Q: A lysine on one of the target's loops offers its positive charge to the binder. What are the two proteins?

A: The target is a cupin domain-containing protein from Bacteroidota, possibly just one domain of it, and the binder is a nanobody. All structures and binding effects here are computed, not measured.

Q: These are the starting sequences, numbered sequentially along each chain rather than by an antibody scheme.

Target: MRNLILTIGLFTTLMSGTAYAQQSGVTRTDLQRHTIEAAGYETIQARIDLEPGTSVGMHSHPGEEVIYVLEGIFEYQLEGEDPVILKAGEVLFVPAGKNHSAKNIGAVKASELATYIVRKDKPLLLFKK

Binder: EVQLVESGGGLVQAGESLRLSCAASGSLSSKAVFGWYRQPPGKQREGVAAIDGEGEQFYAESVKGRFAISKANAKNTVYLQMNSLRPEDTAVYYCKVWQRSLDYWGQGTQVTVSS

The two are predicted to dock like this:
């Protein structure tokens, strides 16, 4: 699995603002990454853009994710819970290690601002097979 | 199950208007999200407009100001009013509905805009 974008986002100034699609129609743009006072943790912000009808499959993070929807219509599915539909200005909290997916269910581009509070020594994305 | 039938396509000259209809049959959720997509000749299918269960409308930049999506809930029908048509709007137009985590697609209707 190529999680190189996420694991080297702190160390790749060439890739700052650079997007790599995990799946066709999904673009992650790294915005910032900072070590925080909680030892072994960092905060990461990224903008995730989904073309109409595309999705990010079930995955988890080694820490919490706070999502703010910037535009469009998303379906978010946390494993074991009913899916939720969120639009611009709406938010979602994803607990550490919780598997979840995101899908653009509209016919226009959808974008979210994702803020992560995660372990520095682990890959940001762990996809469920 | 949901079935979608598009109608209203045809051949028009640049600058003219068309109105597409998407009639839905079957059980619809009040949270259903409808979308119009199009596939231009030789290109991948692209999104055009969407309308959600609350009636909020969304448009691709290429059609904003020219196209209008609407729905008549009593008729389970979604419309796409297409004004000021251009040759680049030529495509097969598809209706899609998302509900209960599933997508349902119509068969498509051809729109051809001659210069």
């Amino acid at each position: 699995m190529r999680n190189l974008i996420l694991t080297i986002g702190l160390f790749t100034t060439l890739m700052s603002g650079t997007a790599y699609a995990q799946q066709s129609g999904v673009t992650r743009t790294d915005l910032q990454r900072h070590t925080i006072e909680a030892a072994g943790y960092e905060t990461i912000q990224a903008r995730i853009d989904l073309e109409p009808g595309t999705s990010v499959g079930m995955h988890s993070h080694p820490g919490e994710e706070v999502i703010y929807v910037l535009e469009g219509i998303f379906e978010y599915q946390l494993e074991g819970e009913d899916p939720v539909i969120l639009k611009a200005g709406e938010v979602l909290f994803v607990p550490a290690g919780k598997n979840h997916s995101a899908k653009n269910i509209g016919a226009v581009k959808a974008s979210e601002l994702a803020t992560y509070i995660v372990r520095k020594d682990k890959p940001l994305l762990l996809f469920k097979k | 199950e949901v079935q979608l039938v598009e109608s209203g396509g045809g051949l028009v000259q640049a600058g003219e208007s068309l109105r597409l209809s998407c009639a839905a049959s079957g059980s619809l959720s009040s949270k259903a999200v409808f979308g119009w997509y199009r596939q231009p000749p030789g290109k991948q299918r692209e999104g055009v407009a969407a309308i959600d269960g609350e009636g909020e409308q969304f448009y691709a930049e290429s059609v904003k100001g020219r196209f209008a999506i609407s729905k008549a809930n009593a008729k389970n029908t979604v419309y796409l009013q297409m004004n000021s048509l251009r040759p680049e709007d030529t495509a097969v137009y598809y209706c899609k509905v998302w509900q209960r985590s599933l997508d349902y697609w119509g068969q498509g209707t051809q729109v051809t805009v001659s210069s």

How do they meet in the model?

A: That lysine, target Lys87, forms salt bridges with Asp52, Glu54 and Glu56 in the binder's CDR2. CDR3 reaches the target's strand residues Glu75, Ile85 and Lys103, while the binder's framework Tyr37 and Val48 meet the target loop running from Ile105 to Val108.

Q: The first candidate is Lys96Arg in CDR3, where the lysine grazes target Ile105 and Gly106. Is it true that this would leave predicted binding unaffected?

A: No, predicted binding drops sharply, and the model finds no reliable placement for the binder. Arginine keeps the charge but has a broader tip, which may not fit among its present neighbours. The starting design remains the running best.

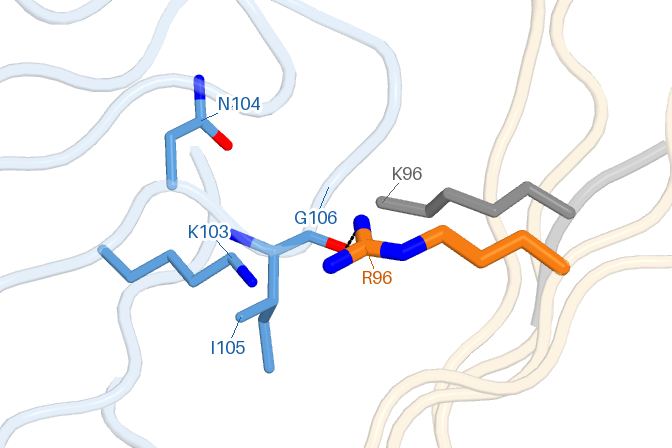
Binder Lys96Arg near target Ile105 and Gly106, with the old side chain gray, the new one orange and target residues blue. The close-ups each come from a single predicted structure, whose polar contacts are dashed; the discussion ignores those that don't recur across predictions.

Q: Binder Asp52 pairs with target Lys87, and Trp98 in CDR3 rests on target Glu75, Ile85 and Ile105. Were the binder to carry Asp52Glu and Trp98Tyr, how would it fare?

A: Likely worse than the running best, with no dependable pose. The longer acid might misalign the salt bridge, or the smaller ring might cover the target less well. The two effects cannot be separated.

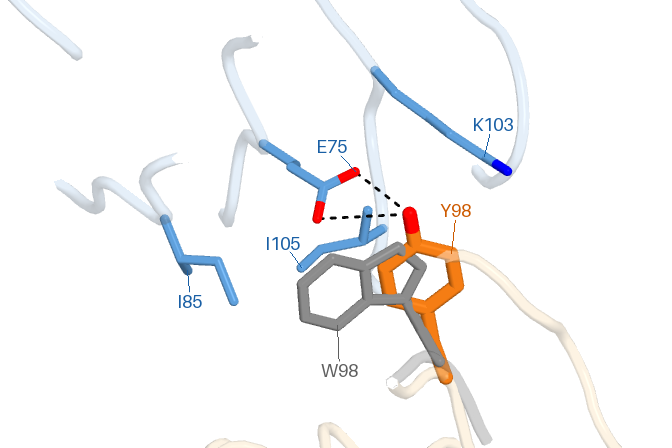
Binder Trp98Tyr beside target Glu75, Ile85, Lys103 and Ile105.

Q: Binder Glu56 also pairs with target Lys87, and Ser101 in CDR3 hydrogen-bonds to target Glu75. How do Glu56His and Ser101Asp together change predicted binding?

A: They erode it severely, leaving the docking uncertain. Histidine gives up a negative charge near the lysine, while aspartate would put one beside the glutamate. Either could be responsible.

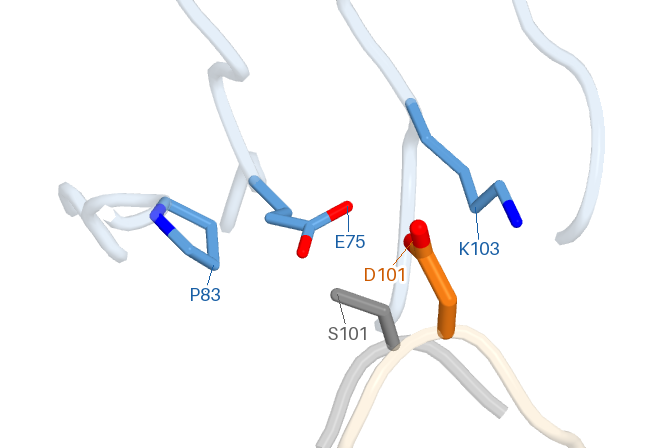
Binder Ser101Asp near target Glu75, Pro83 and Lys103.

Q: Leu102 in CDR3 has no lasting contact with the target. Does Leu102Arg make a better binder in the predictions?

A: No, it is about the same. Arginine finds no steady partner either, which probably explains why so different a side chain is tolerated. The leucine stays.

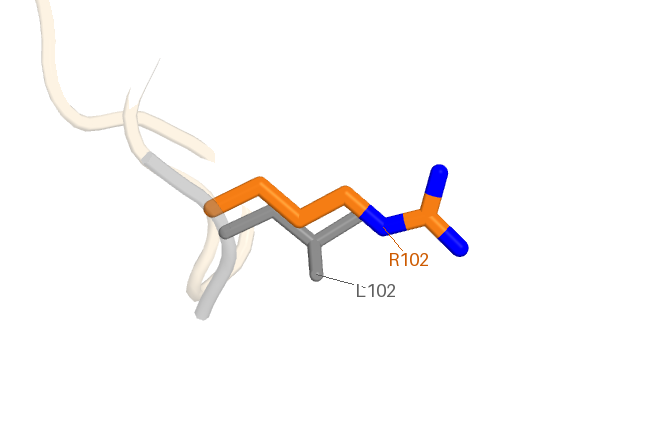
Binder Leu102Arg, with no target residue close enough to draw.

Q: Asp52Phe and Ser101Val alter the binder's partners for target Lys87 and Glu75, respectively. Does this candidate retain less predicted affinity than the running best?

A: Yes, far less, and no convincing complex emerges. Neither hydrophobic side chain can supply the original salt bridge or hydrogen bond, though the share of each in the loss is unknown.

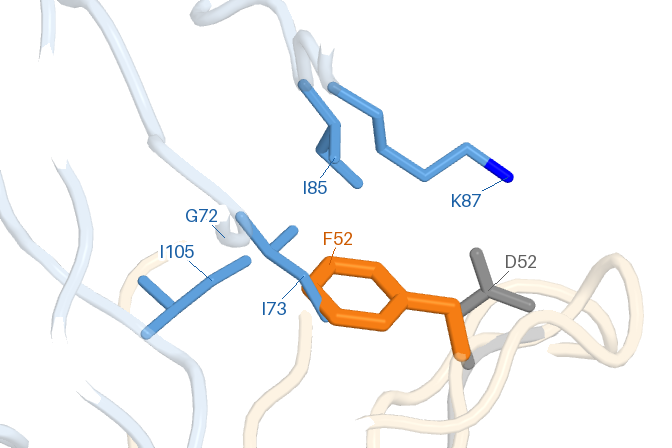
Binder Asp52Phe, laid onto the earlier design's pose, near target Ile73, Ile85 and Lys87.

Q: Binder Asp52 bridges to target Lys87, and Asp103 in CDR3 bridges to target Lys103. Would Asp52Glu with Asp103Pro make the binder better?

A: Probably not; it looks much worse, with no settled binding position. Proline removes a charge and constrains the backbone, but the longer acid at binder position 52 may contribute too.

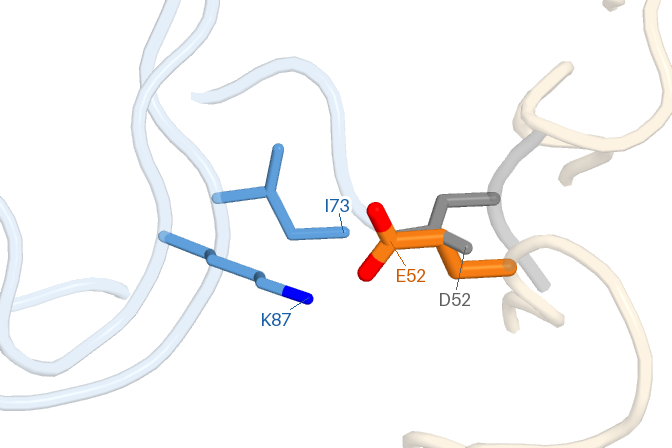
Binder Asp52Glu near target Ile73 and Lys87.

Q: Is it true that Ser101Leu alone, replacing the binder's hydroxyl that bonds to target Glu75, would leave predicted binding unaffected?

A: No, it falls steeply, and the pose becomes unreliable. Leucine is bulkier and has no side-chain hydrogen-bond donor. Together with the aspartate and valine candidates, this suggests that the position needs a small donor facing the target's acid.

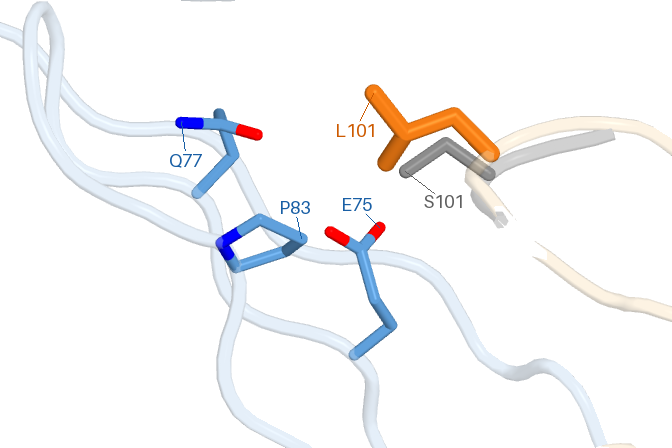
Binder Ser101Leu near target Glu75, Gln77 and Pro83.

Q: Val33 in CDR1 lightly touches target Ile73, Ile105 and Gly106. Were the binder to carry Val33Leu, how would it fare?

A: Likely far worse than the running best, and the model cannot place it with confidence. Both residues are hydrophobic, so shape is the probable cause: leucine reaches farther and may crowd this patch.

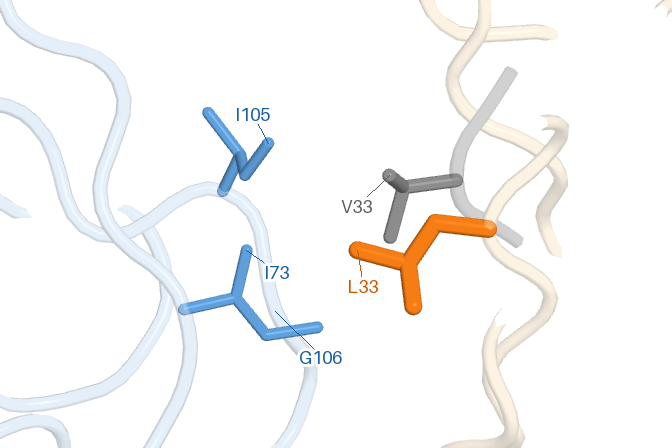
Binder Val33Leu facing target Ile73, Ile105 and Gly106.

Q: How does Asp52Asn, on its own, change predicted binding? The binder's aspartate forms a salt bridge with target Lys87.

A: It erodes it greatly, and no trustworthy pose remains. Asparagine is nearly the same size but neutral, so the charge appears to matter even with binder Glu54 and Glu56 still present. The glutamate candidates hint that length matters too, though each carries a second mutation.

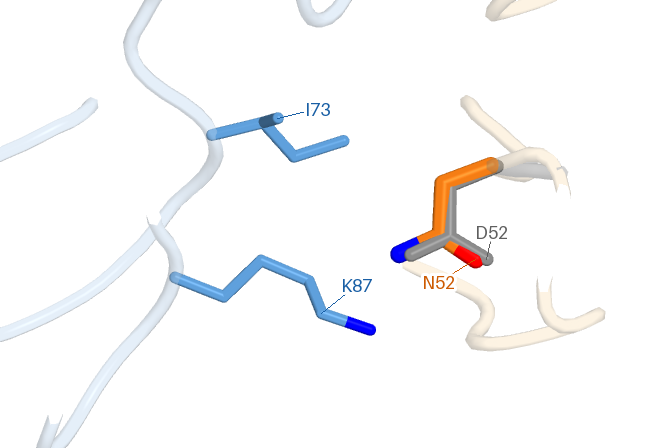
Binder Asp52Asn, laid onto the earlier design's pose, near target Ile73 and Lys87.

Q: Binder Lys96 skims target Ile105 and Gly106, while Trp98 lies against target Glu75, Ile85 and Ile105. Do Lys96Arg and Trp98His together make a better binder in the predictions?

A: Yes, a much better one, which becomes the running best. Binder Arg96 hydrogen-bonds to the backbone of target Ile105. Binder His98 hydrogen-bonds to target Glu75 and packs against it, Lys103 and Ile105, while binder Glu56 now also packs against target Lys87.

The same arginine fares badly alongside tryptophan, so its effect depends on its neighbour. The smaller histidine may make room for it while giving the target's acid a polar partner. Histidine without the arginine is untested.

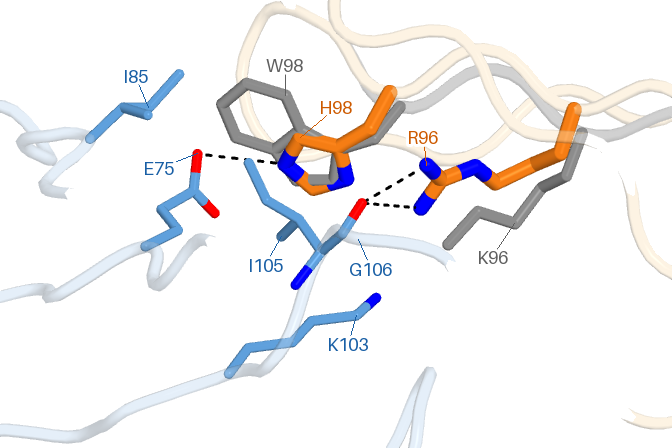
Binder Trp98His and Lys96Arg beside target Glu75, Lys103, Ile105 and Gly106.

Q: Gln99 in CDR3 makes no persistent target contact. Does the Gln99Asn candidate retain less predicted affinity than the running best?

A: No, it holds more, and the mutation is carried forward. Asparagine makes no steady contact either, so contacts do not explain the gain. An effect on the shape of CDR3 is one possibility.

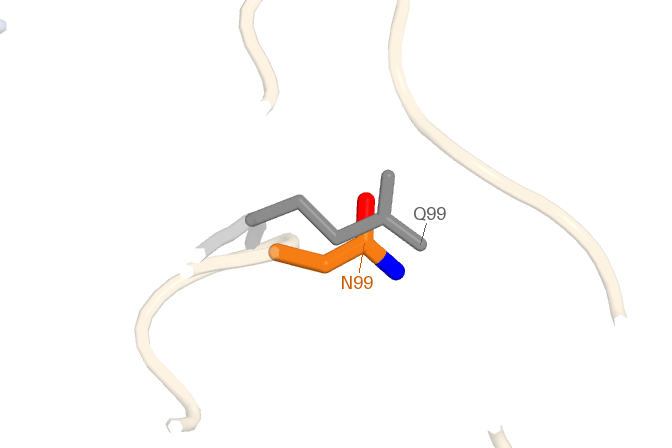
Binder Gln99Asn, with no target residue within drawing distance.

Q: Gly35 in CDR1 just brushes target Ala107. Would Gly35Ala make the binder better?

A: Probably, yes, and it joins the running best. The alanine still only brushes that residue, but binder Tyr37 regains packing on target Pro52, while binder Ala50 loses its packing on target Ala107. The added methyl may fill a small gap or steady the binder's backbone.

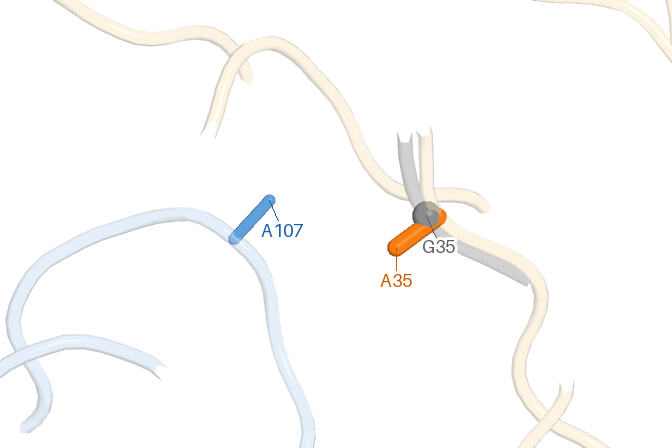
Binder Gly35Ala near target Ala107.

Q: In CDR2, Glu54 pairs with target Lys87, and Phe58 sits on target Gly72, Ile73 and Val108. Is it true that Glu54Tyr with Phe58Trp would leave predicted binding unaffected?

A: Yes, essentially, and neither is kept. Binder Tyr54 loses the salt bridge and only grazes the lysine, while Trp58 preserves the ring's packing and extends it to that lysine. Either this acid is less important than binder Asp52, or the larger ring compensates.

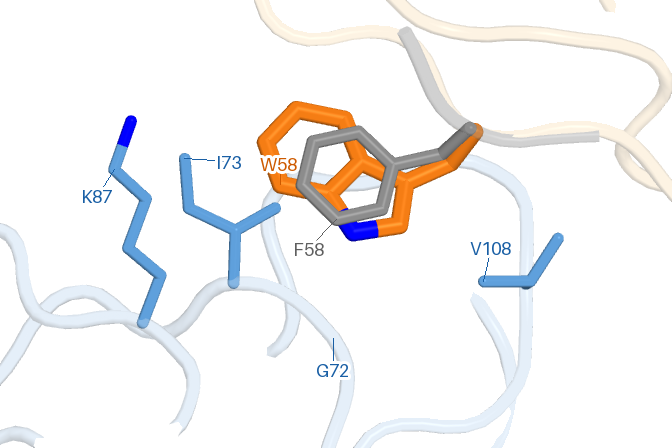
Binder Phe58Trp against target Gly72, Ile73, Lys87 and Val108.

Q: Lys31 in CDR1 makes glancing contact with target Ile85. Were the binder to carry Lys31Asp, how would it fare?

A: Likely on par with the running best, so the lysine stays. Aspartate packs against the isoleucine, but a charged group presumably gains little from a hydrophobic neighbour.

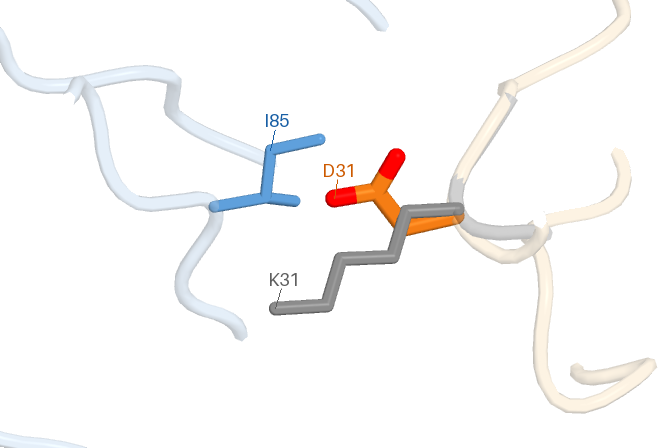
Binder Lys31Asp beside target Ile85.

Q: How does Phe58Tyr change predicted binding, given that the binder's ring covers target Gly72, Ile73 and Val108?

A: It leaves binding about as it is, and phenylalanine is retained. Tyrosine covers the same residues, and its hydroxyl gains no bond to the target. An aromatic face seems sufficient, as the tryptophan candidate also suggests.

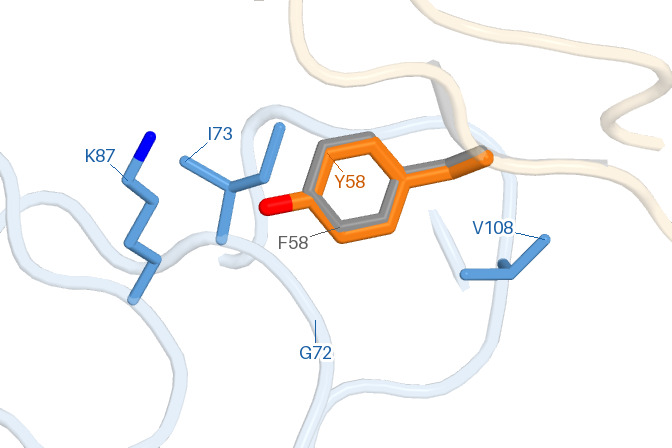
Binder Phe58Tyr against target Gly72, Ile73, Lys87 and Val108.

Q: Binder Arg96 bonds to the backbone of target Ile105, and His98 bonds to target Glu75 while packing on it and Ile105. Do Arg96Trp and His98Tyr make a better binder in the predictions?

A: No, a worse one, and neither is carried forward. Binder Trp96 packs on target Ile105 without the backbone bond. Binder Tyr98 preserves the histidine's contacts and also packs on target Lys103, but binder Asp103 loses its salt bridge to that lysine. The extra packing probably fails to repay the lost polar interactions, though neither mutation can be singled out.

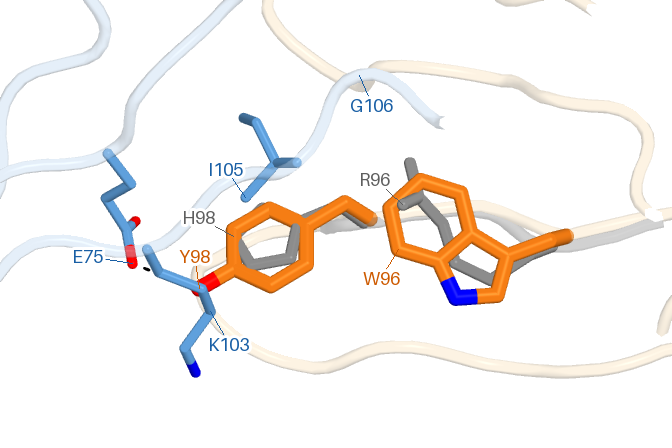
Binder His98Tyr and Arg96Trp near target Glu75, Lys103, Ile105 and Gly106.

Q: His98Ile changes only the binder's histidine, with its hydrogen bond to target Glu75 and its packing there and on Ile105. Does this candidate retain less predicted affinity than the running best?

A: Yes, much less, with no credible docked arrangement. Isoleucine offers neither a flat ring nor a side-chain donor, and the position probably relies on one or both. The histidine stays.

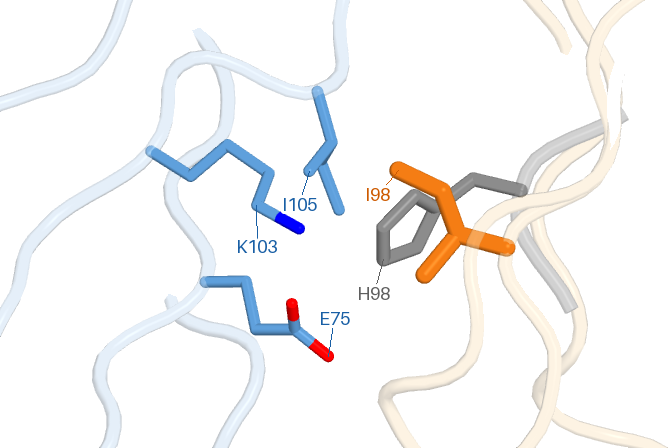
Binder His98Ile near target Glu75, Lys103 and Ile105.

Q: Tyr59 in CDR2 has only a faint contact with target Val108. Would Tyr59Ser make the binder better?

A: Probably not; it looks unchanged and is not adopted. Serine keeps the faint contact, and binder Ala50 recovers its packing on target Ala107. The tyrosine ring apparently contributes little to the interface.

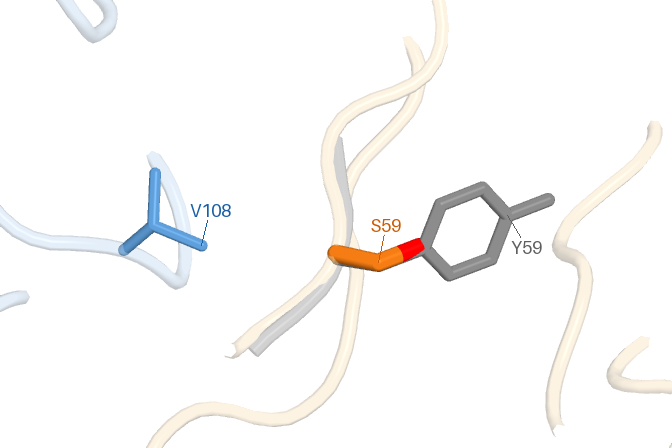
Binder Tyr59Ser near target Val108.

Q: Which design comes out best overall?

A: The one carrying Gly35Ala, Lys96Arg, Trp98His and Gln99Asn. It is predicted to bind far better than the start, with a confidently modelled interface.

Its sequence: EVQLVESGGGLVQAGESLRLSCAASGSLSSKAVFAWYRQPPGKQREGVAAIDGEGEQFYAESVKGRFAISKANAKNTVYLQMNSLRPEDTAVYYCRVHNRSLDYWGQGTQVTVSS

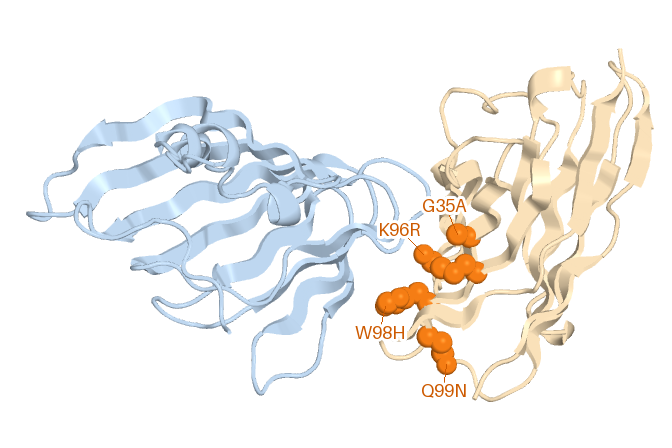
The final complex, with the target pale blue, the binder pale orange and the side chains that differ from the start as orange spheres.

Q: What does this target want from a binder?

A: The predictions favor complementary partners for its charged residues. Target Lys87 is met by an acidic CDR2, where Asp52 needs its charge and Glu54 looks more negotiable. Target Glu75 suits compact hydrogen-bond donors, binder His98 and Ser101, and target Lys103 pairs with binder Asp103. Binder Arg96 reaches the backbone of target Ile105 and is favored alongside His98.

Around these, the predictions favor closely fitted packing from the binder: Val33 on target Ile105, Tyr37 on target Pro52 and Ala107 with a bond to the Gly106 backbone, and an aromatic at position 58 over target Gly72, Ile73 and Val108. Binder Ala35 and Asn99 help, perhaps indirectly, while positions 31, 59 and 102 tolerate the changes tried.

In the binder, the predictions argue against neutralizing Asp52, lengthening Val33, putting aliphatic side chains at positions 98 or 101, and combining Arg96 with Trp98.